Student: The target is a bacterial PIN domain-containing protein: MKILLDTHMLLWALTDDPKLPQKAREIIEQDENDIYYSMISLWEIELKHLLHPLQMMVNAEVVRRYCEEAGLRQLPIHEKHIFTLHTLVRPDHVKPHKDPFDRLLICQAKCENMLFLTHDGLLVDYNEPCVCVV
The starting binder is a nanobody, numbered sequentially along its chain rather than by an antibody scheme: QVQLVESGGGLVQAGGSLRLSCAASGFDILLRSIHWYRQAPGKEREWVAAISGLGDSTHYADSVKGRFTISRDNAKNTVYLQMNSLKPEDTAVYYCNVRVLRRFRGDRDYWGQGTQVTVSS

Co-folded model of the target and the binder:
């Protein structure tokens, strides 16, 4: 199964952070799963490093190196991922969600037939079958 | 080569304090979670505490919460475990550990050799 990690899940998995949910750890450790990280997550990490270096003390190139050492596959950005943004709809009565990185990650998973692994419960409101909240 | 070296163990009376150190070499503790475990004679190794590389969050087992404090000094590449209000039940060999995600590969855990903590009543 092809699994796309959101940015927090990626960082928690790479660092063995106690915040990584046990179910996510089990999925990531299964050898038959192909585990992906997105260039979108590298973009988010780089921006956080540039804007808040005391909070994100490593840059995206360092994170990419750790991903390669861990055996994770990189998912590049294609224009079809961007075009798919107009298909994401949230009901008006639910809490707003404005994170452009998470929205584009969902689109990548949708386009590429991947399971999108996240800890953010707000993402269920997109009603996309690819969103897996753990 | 990834290496972890614990120090600061010893003999202390109940109610006393010790500070353990975990010095790392062969990697930067930045962006790595460092864990402390302990093992009493005849028992399985148990998790004690962790400090996250992301944002310096700390986590503790219920048995030590409020008594132990984990911290790090990135300039010294070292993690500390401050142990206060020690009890005889805290007697164990204390190990620090780092786990590196490596899918399809062996040996993802790195352990120090441990430091003995003995708490007398």
């Amino acid at each position: 199964m092809k699994i796309l990690l959101d940015t927090h899940m990626l960082l928690w998995a790479l660092t063995d952070d106690p915040k990584l949910p046990q179910k996510a750890r089990e999925i990531i450790e299964q050898d038959e799963n192909d585990i992906y990280y997105s260039m979108i997550s590298l973009w988010e990490i780089e921006l956080k490093h540039l804007l808040h270096p005391l909070q994100m003390m490593v840059n995206a190139e360092v994170v990419r190196r750790y991903c390669e050492e861990a055996g994770l596959r990189q998912l590049p950005i294609h224009e079809k991922h961007i075009f798919t943004l107009h298909t994401l709809v949230r009901p008006d009565h639910v809490k707003p969600h404005k994170d452009p990185f998470d929205r584009l990650l969902i689109c990548q998973a949708k386009c590429e037939n991947m399971l999108f692994l996240t800890h953010d419960g707000l993402l269920v409101d997109y009603n996309e079958p690819c969103v897996c909240v753990v | 080569q990834v290496q972890l070296v614990e120090s600061g163990g010893g003999l202390v009376q109940a109610g006393g304090s010790l500070r353990l150190s975990c010095a790392a070499s062969g990697f930067d503790i930045l962006l790595r979670s460092i864990h402390w475990y302990r093992q009493a004679p005849g028992k399985e190794r148990e998790w004690v505490a962790a400090i996250s590389g992301l944002g310096d969050s700390t986590h503790y087992a219920d048995s030590v919460k409020g008594r132990f404090t984990i911290s790090r000094d990135n300039a010294k590449n070292t993690v500390y475990l401050q142990m206060n209000s020690l009890k005889p039940e805290d007697t164990a060999v204390y190990y620090c550990n780092v786990r590196v995600l490596r899918r399809f590969r062996g040996d993802r855990d790195y352990w120090g050799q441990g430091t003995q903590v003995t708490v007398s009543s």
Where do they meet?

Tutor: The site combines target helices with loops rich in acidic residues. The binder's CDR1 lies against target Thr15, Asp16, Val58 and Tyr66, and CDR2 reaches target Leu11 and the stretch from Asp17 to Lys19. CDR3 covers target Ala13, Ala70 and the region from Ile28 to Ile35. Every structure here, and every gain, loss or tie, is a computed estimate rather than a measurement. We compare each variant with the template, meaning the best binder so far.

Student: Suppose L54Q+R103L+R108Y were present. Would this become a poorer binder?

Tutor: Yes, a far poorer one, by prediction. Binder Leu54 rests on target Leu11 and Thr15, which glutamine leaves. Binder Arg103 hydrogen-bonds to the target backbone at Ile28, Gln30 and Asn33; leucine still packs nearby but cannot make those bonds. Arg108 only grazes target Glu29, and tyrosine finds no lasting partner. The first two losses look costlier, though the mutations come together.

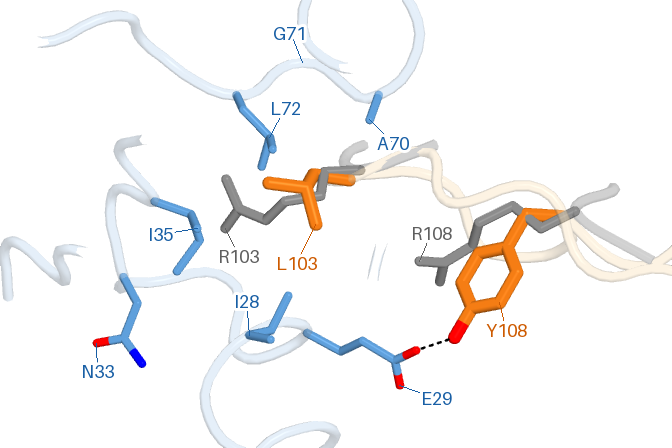
R103L and R108Y near target Ile28, Glu29, Asn33 and Ile35, with old side chains gray, new ones orange and target residues blue. These views use one predicted model apiece and draw its polar contacts as dashes; the discussion ignores those that don't recur across predictions.

Student: Is D28T an upgrade?

Tutor: No, more of a predicted sidegrade. Neither aspartate nor threonine holds a steady contact with the target, so removing the charge seems to matter little. We keep the starting template.

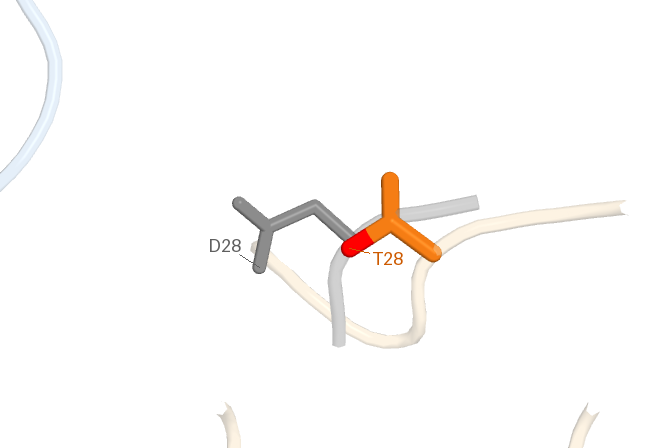
D28T, with no target residue close enough to be drawn.

Student: Is L31I better, worse or the same as the template?

Tutor: About the same, as modelled. Isoleucine keeps leucine's packing against target Val58 and Tyr66 and gives up Thr15. Covering that hydrophobic pair may be what counts. The template stays.

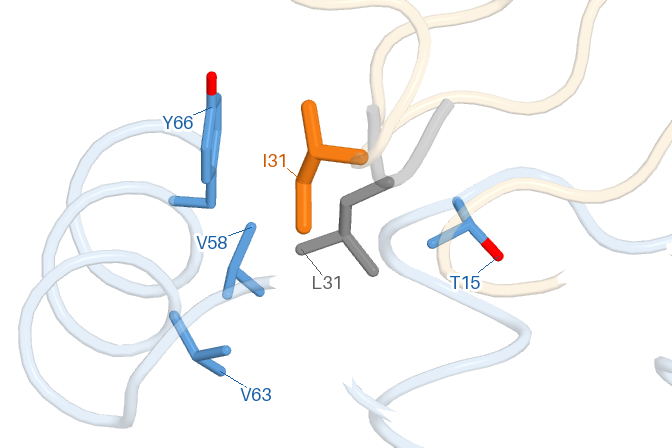
L31I beside target Thr15, Val58 and Tyr66.

Student: My colleague thinks S52N binds more poorly than the template. Is that true?

Tutor: Yes, the prediction sides with your colleague. Asparagine hydrogen-bonds to target Asp17 just as serine does, but binder His35 loses its hold on target Pro18 and the Asp16 backbone. Perhaps the larger side chain disturbs the fit along this loop.

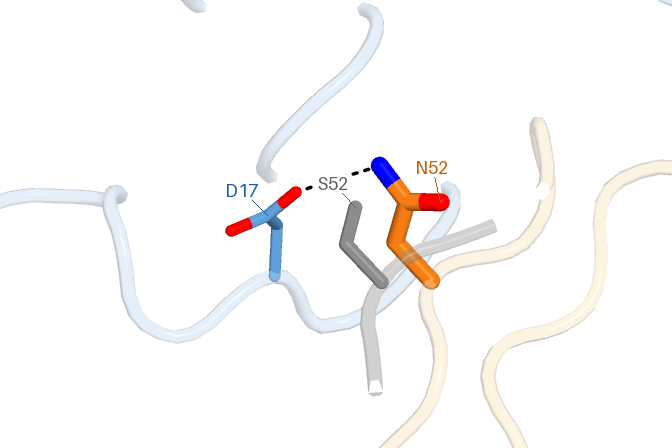
S52N next to target Asp17.

Student: What verdict would you give H35Y+L101M+R103S?

Tutor: Unfavourable; computed binding goes down. Tyrosine keeps His35's contacts with target Pro18 and the Asp16 backbone, but loses the hydrogen bond to the Asp16 side chain. Methionine lacks Leu101's packing on target Ile28, and serine is too short for Arg103's backbone partners. Any of these could contribute.

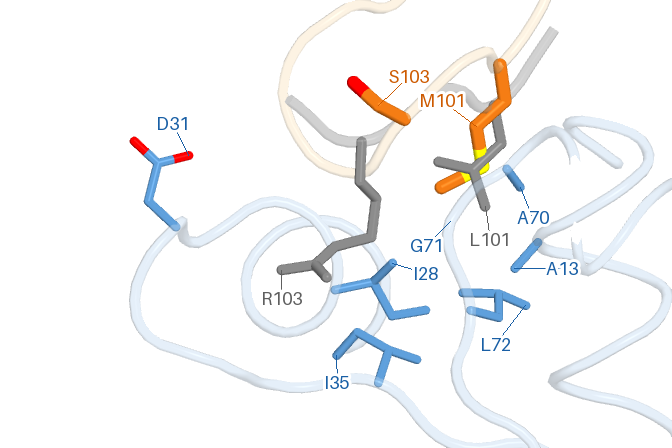
R103S and L101M near target Ala13, Ile28, Ile35 and Ala70.

Student: What's the effect of G53A?

Tutor: Positive, by prediction. Glycine makes no steady contact, whereas alanine's methyl group sits against target Thr15, although binder Leu31 lets go of that residue. The methyl probably fills a small gap, and may also stiffen CDR2. This variant becomes the template.

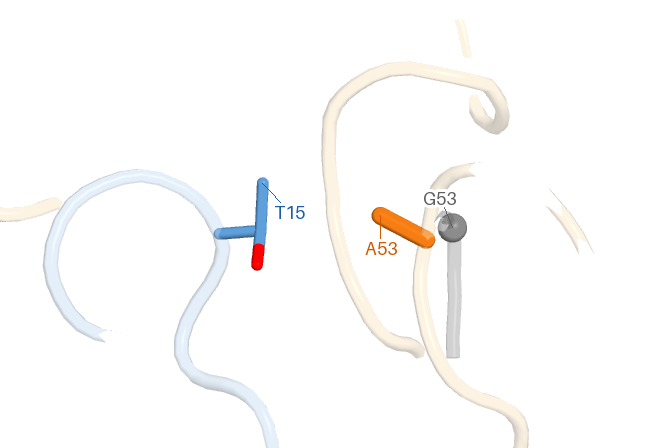
G53A beside target Thr15.

Student: Suppose we add R32H. Would binding be poorer?

Tutor: Yes, much poorer in the model. Binder Arg32 hydrogen-bonds to the backbone of target Leu14 and lies against Tyr66. Histidine packs on and hydrogen-bonds to Tyr66 but misses Leu14. The whole binder also shifts, and its His35 comes away from target Asp16 and Pro18. That rearrangement may matter more than the local exchange.

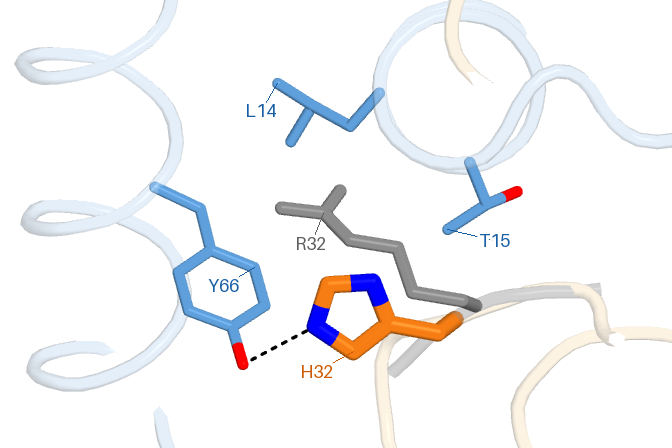
R32H near target Leu14, Thr15 and Tyr66.

Student: Would L31M be an upgrade?

Tutor: No, it is expected to be a sidegrade. In this template binder Leu31 touches target Val58, Val62 and Tyr66. Methionine keeps Val58 and Tyr66, as isoleucine does, again suggesting that this patch accepts different hydrophobic shapes. Binder Ser52's bond to target Asp17 drops out without evident cost. The template is unchanged.

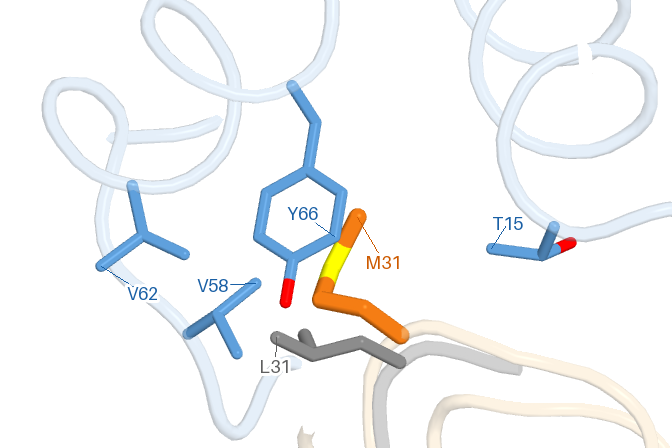
L31M among target Thr15, Val58, Val62 and Tyr66.

Student: Does S52T come out better, worse or the same?

Tutor: Worse, as computed. Threonine presses against target Asp17 and Pro18 instead of making serine's hydrogen bond to Asp17. Yet asparagine keeps that bond and also fares worse, so extra bulk is the likelier common cause.

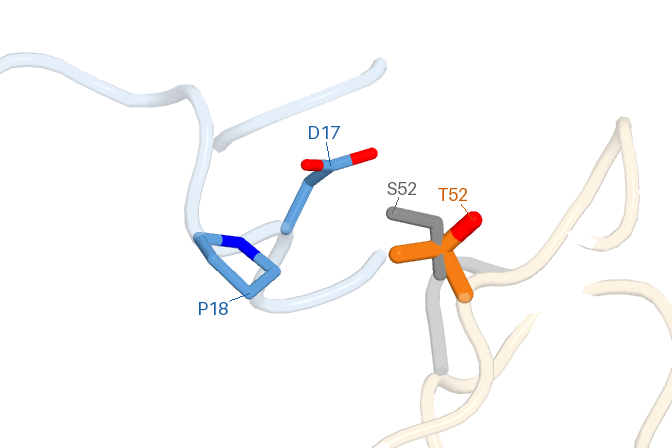
S52T beside target Asp17 and Pro18.

Student: Is my colleague right that F104R weakens binding?

Tutor: No, it is predicted to bind more strongly. Phenylalanine simply leans on target Asp31. Arginine keeps that contact, hydrogen-bonds to the target backbone at Asp31 and Asn33, and forms a salt bridge with Asp34. A long, positive hydrogen-bond donor seems to suit this acidic stretch, despite the like charge of target Arg73 nearby. The template now carries G53A+F104R.

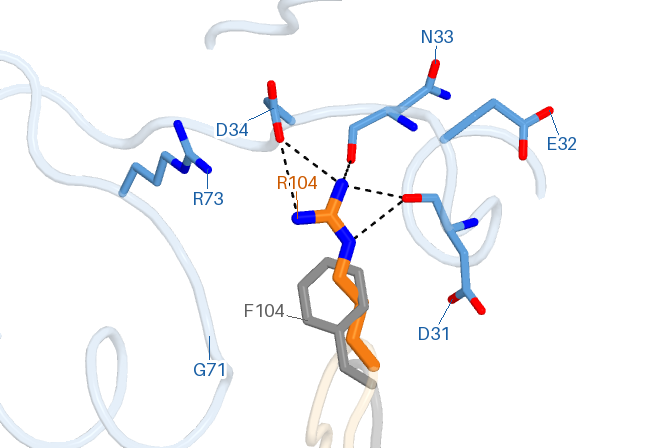
F104R near target Asp31, Asn33, Asp34 and Arg73.

Student: What is your verdict on R99Y?

Tutor: Unfavourable; predicted binding falls. Binder Arg99 lies against target Asp16 and forms a salt bridge with Glu29, though it is also close to the positive Arg25. Tyrosine keeps the packing but offers Glu29 only a hydrogen bond, apparently a poor substitute for charge pairing. A salt bridge that this template has between binder Arg32 and target Glu69 also disappears.

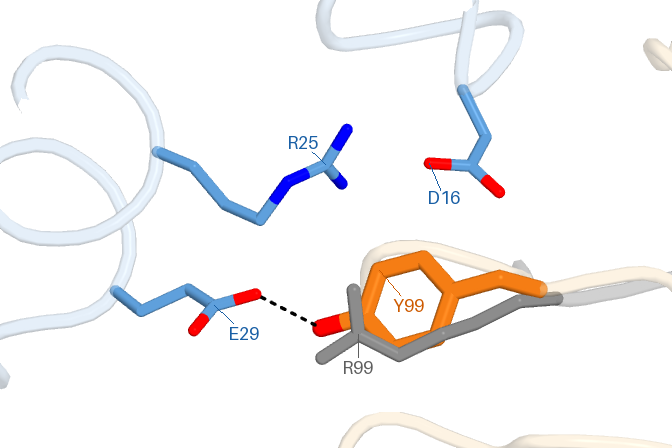
R99Y among target Asp16, Arg25 and Glu29.

Student: What does L54N+L101E+R105H do to binding?

Tutor: Negative, and strongly so, in the prediction. In the template, binder Leu54 touches target Met56, Leu101 touches target Ala70, and Arg105 just brushes target Glu69. The variant cannot be placed with confidence, so its contacts are unknown. Putting polar or charged groups where leucines meet hydrophobic surface is a plausible cause, but no single mutation can be blamed.

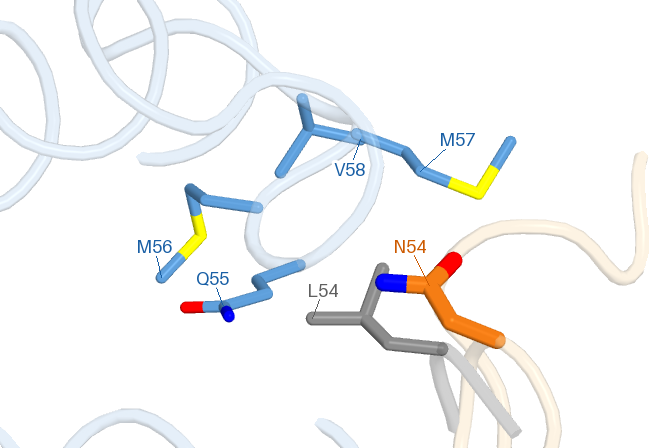
L54N near target Gln55, Met56, Met57 and Val58.

Student: Suppose R32H were present in the current template. Would it be a poorer binder?

Tutor: No, about as good as before, according to the model. Histidine gives up arginine's bond to the target Leu14 backbone and its salt bridge with Glu69, and only skims Thr15 and Tyr66. This time the binder stays in place, and its Ser33 gains a hydrogen bond to the target Asp16 backbone. Binder Arg104 may steady the complex enough to tolerate the change. We keep the template.

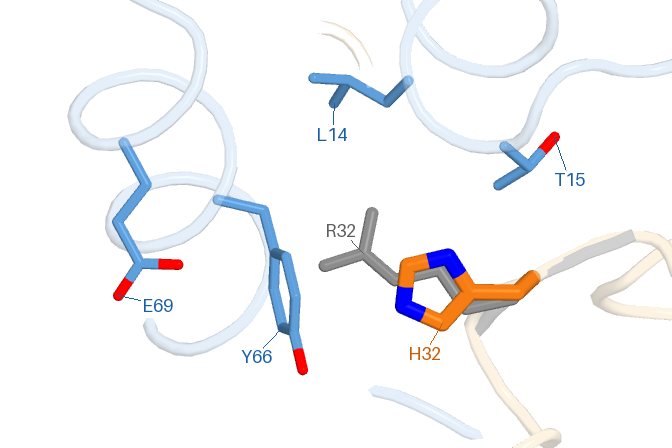
R32H near target Leu14, Thr15, Tyr66 and Glu69.

Student: Does R99M count as an upgrade?

Tutor: No, a predicted downgrade. Methionine still packs against target Asp16 but has nothing to offer Glu29. Both replacements at this position remove the positive charge, which suggests that the salt bridge outweighs any repulsion from target Arg25.

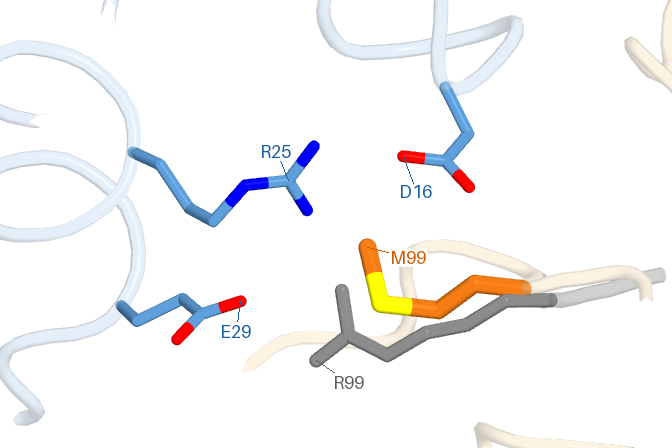
R99M among target Asp16, Arg25 and Glu29.

Student: Is D28T+L31M+R32H better, worse or the same?

Tutor: Better, as modelled, and it becomes the template. Binder Thr28 now grazes target Tyr66, Met31 covers target Val58 and Tyr66, and His32 also rests on that ring. Leucine's contact with target Val62 is gone, as are arginine's bonds to target Leu14 and Glu69. The contacts do not explain the gain. None of these mutations helps in its separate variants, so the benefit may depend on the combination.

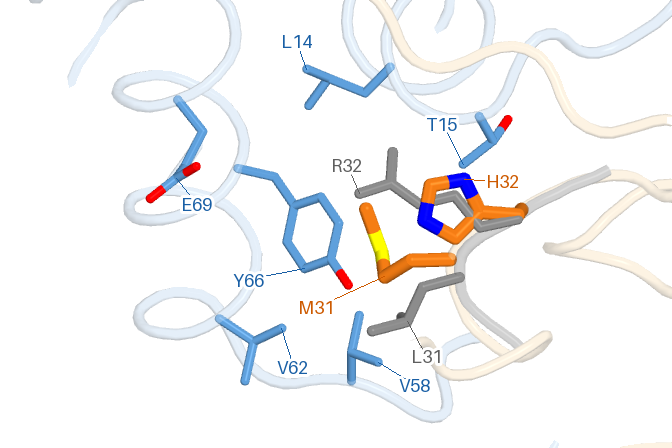
L31M and R32H near target Leu14, Val58, Val62, Tyr66 and Glu69.

Student: My colleague expects A53N+R103S+R104H to bind more poorly. Do you agree?

Tutor: Yes, the predicted drop is large. Asparagine still touches target Thr15, as alanine does. But serine and histidine lose the arginines' hydrogen bonds along the target backbone from Ile28 to Asn33, and the salt bridge with Asp34. Both end up near target Glu69, the binder shifts, and its His35 and Ser52 lose contacts with the target's Asp16 to Pro18 loop. Losing both CDR3 anchors is a likely cause, though A53N may contribute.

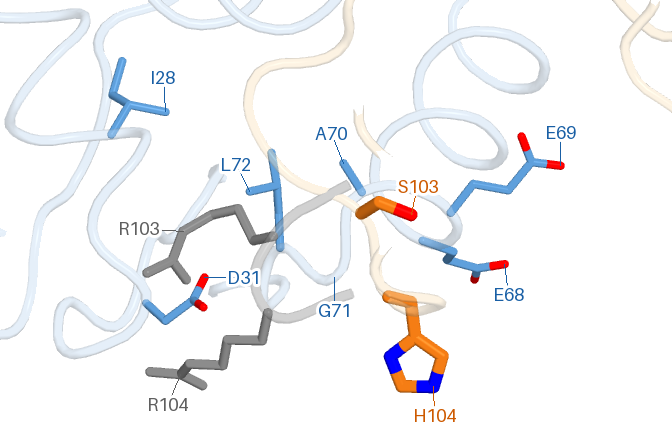
R103S and R104H near target Ile28, Asp31, Glu69 and Ala70.

Student: What verdict does T28I+H35K+L101N get?

Tutor: Unfavourable; computed binding falls sharply. No reliable arrangement emerges, so we can only reason from the template. There, binder Thr28 hardly meets the target, His35 grips target Asp16 and Pro18, and Leu101 nestles among target Ala13, Ile28 and Ala70. Lysine may not reproduce the ring's fit, and asparagine is polar for such a hydrophobic spot, but their effects cannot be separated.

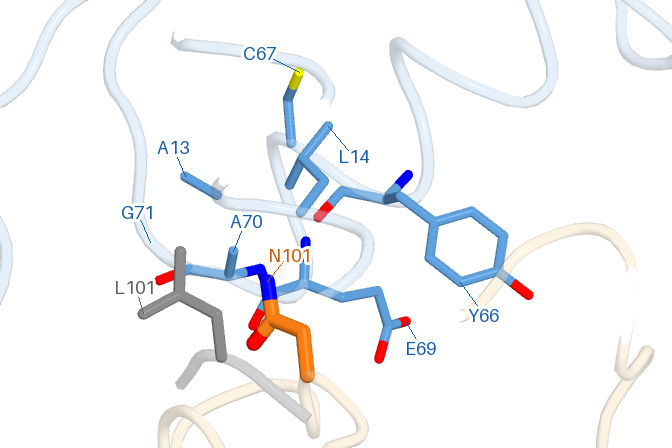
L101N, with the variant laid onto the template's pose, near target Ala13, Leu14, Tyr66 and Ala70.

Student: And the effect of R105N?

Tutor: Neutral, by prediction. Arginine has only a glancing contact with target Glu69, and asparagine has no steady one, so there seems little to lose. The template keeps Arg105.

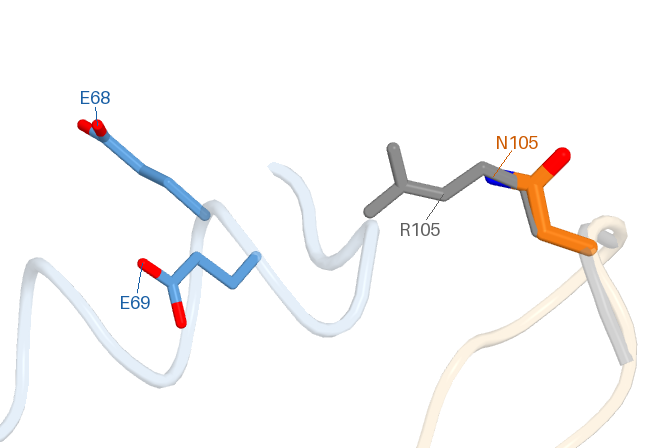
R105N near target Glu68 and Glu69.

Student: Which design is best overall?

Tutor: The one carrying D28T+L31M+R32H+G53A+F104R. It is predicted to bind far better than the starting binder, with a confidently modelled interface. Its sequence is: QVQLVESGGGLVQAGGSLRLSCAASGFTILMHSIHWYRQAPGKEREWVAAISALGDSTHYADSVKGRFTISRDNAKNTVYLQMNSLKPEDTAVYYCNVRVLRRRRGDRDYWGQGTQVTVSS

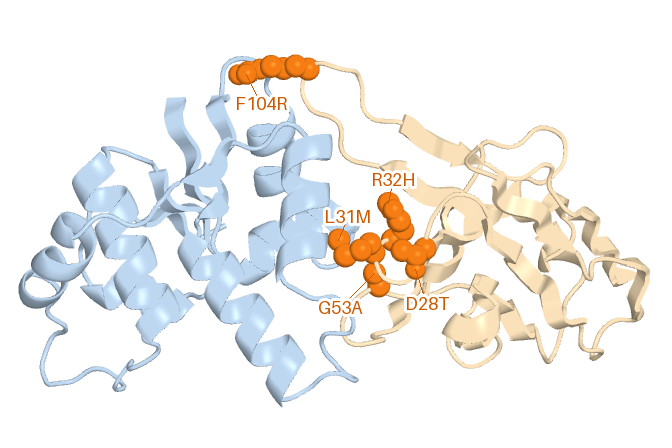
The final complex, with the target pale blue, the binder pale orange and side chains that differ from the start as orange spheres.

Student: So what does this target want from a binder?

Tutor: The predictions favour arginines in CDR3 that meet the target's acidic side chains and backbone: Arg99 for target Glu29, Arg104 for target Asp31 to Asp34, and probably Arg103 for the target backbone from Ile28 to Asn33. Along the target's Thr15 to Pro18 stretch they favour a close fit, with small binder residues Ser52 and Ala53 alongside the hydrogen bonds of Ser33 and His35.

They also favour hydrophobic cover: binder position 31 over target Val58 and Tyr66, where leucine, isoleucine and methionine all serve, Leu54 by target Leu11 and Met56, and Leu101 among target Ala13, Ile28 and Ala70. The case for binder His35, Leu54, Leu101 and Arg103 is less direct, since they change only in combinations. Binder position 105 looks tolerant, while His32 depends on context and is favoured together with Thr28 and Met31.

On these predictions, avoid extra bulk at binder position 52, uncharged residues at 99, shorter replacements for the arginines at 103 and 104, and polar groups in place of the leucines at 54 and 101.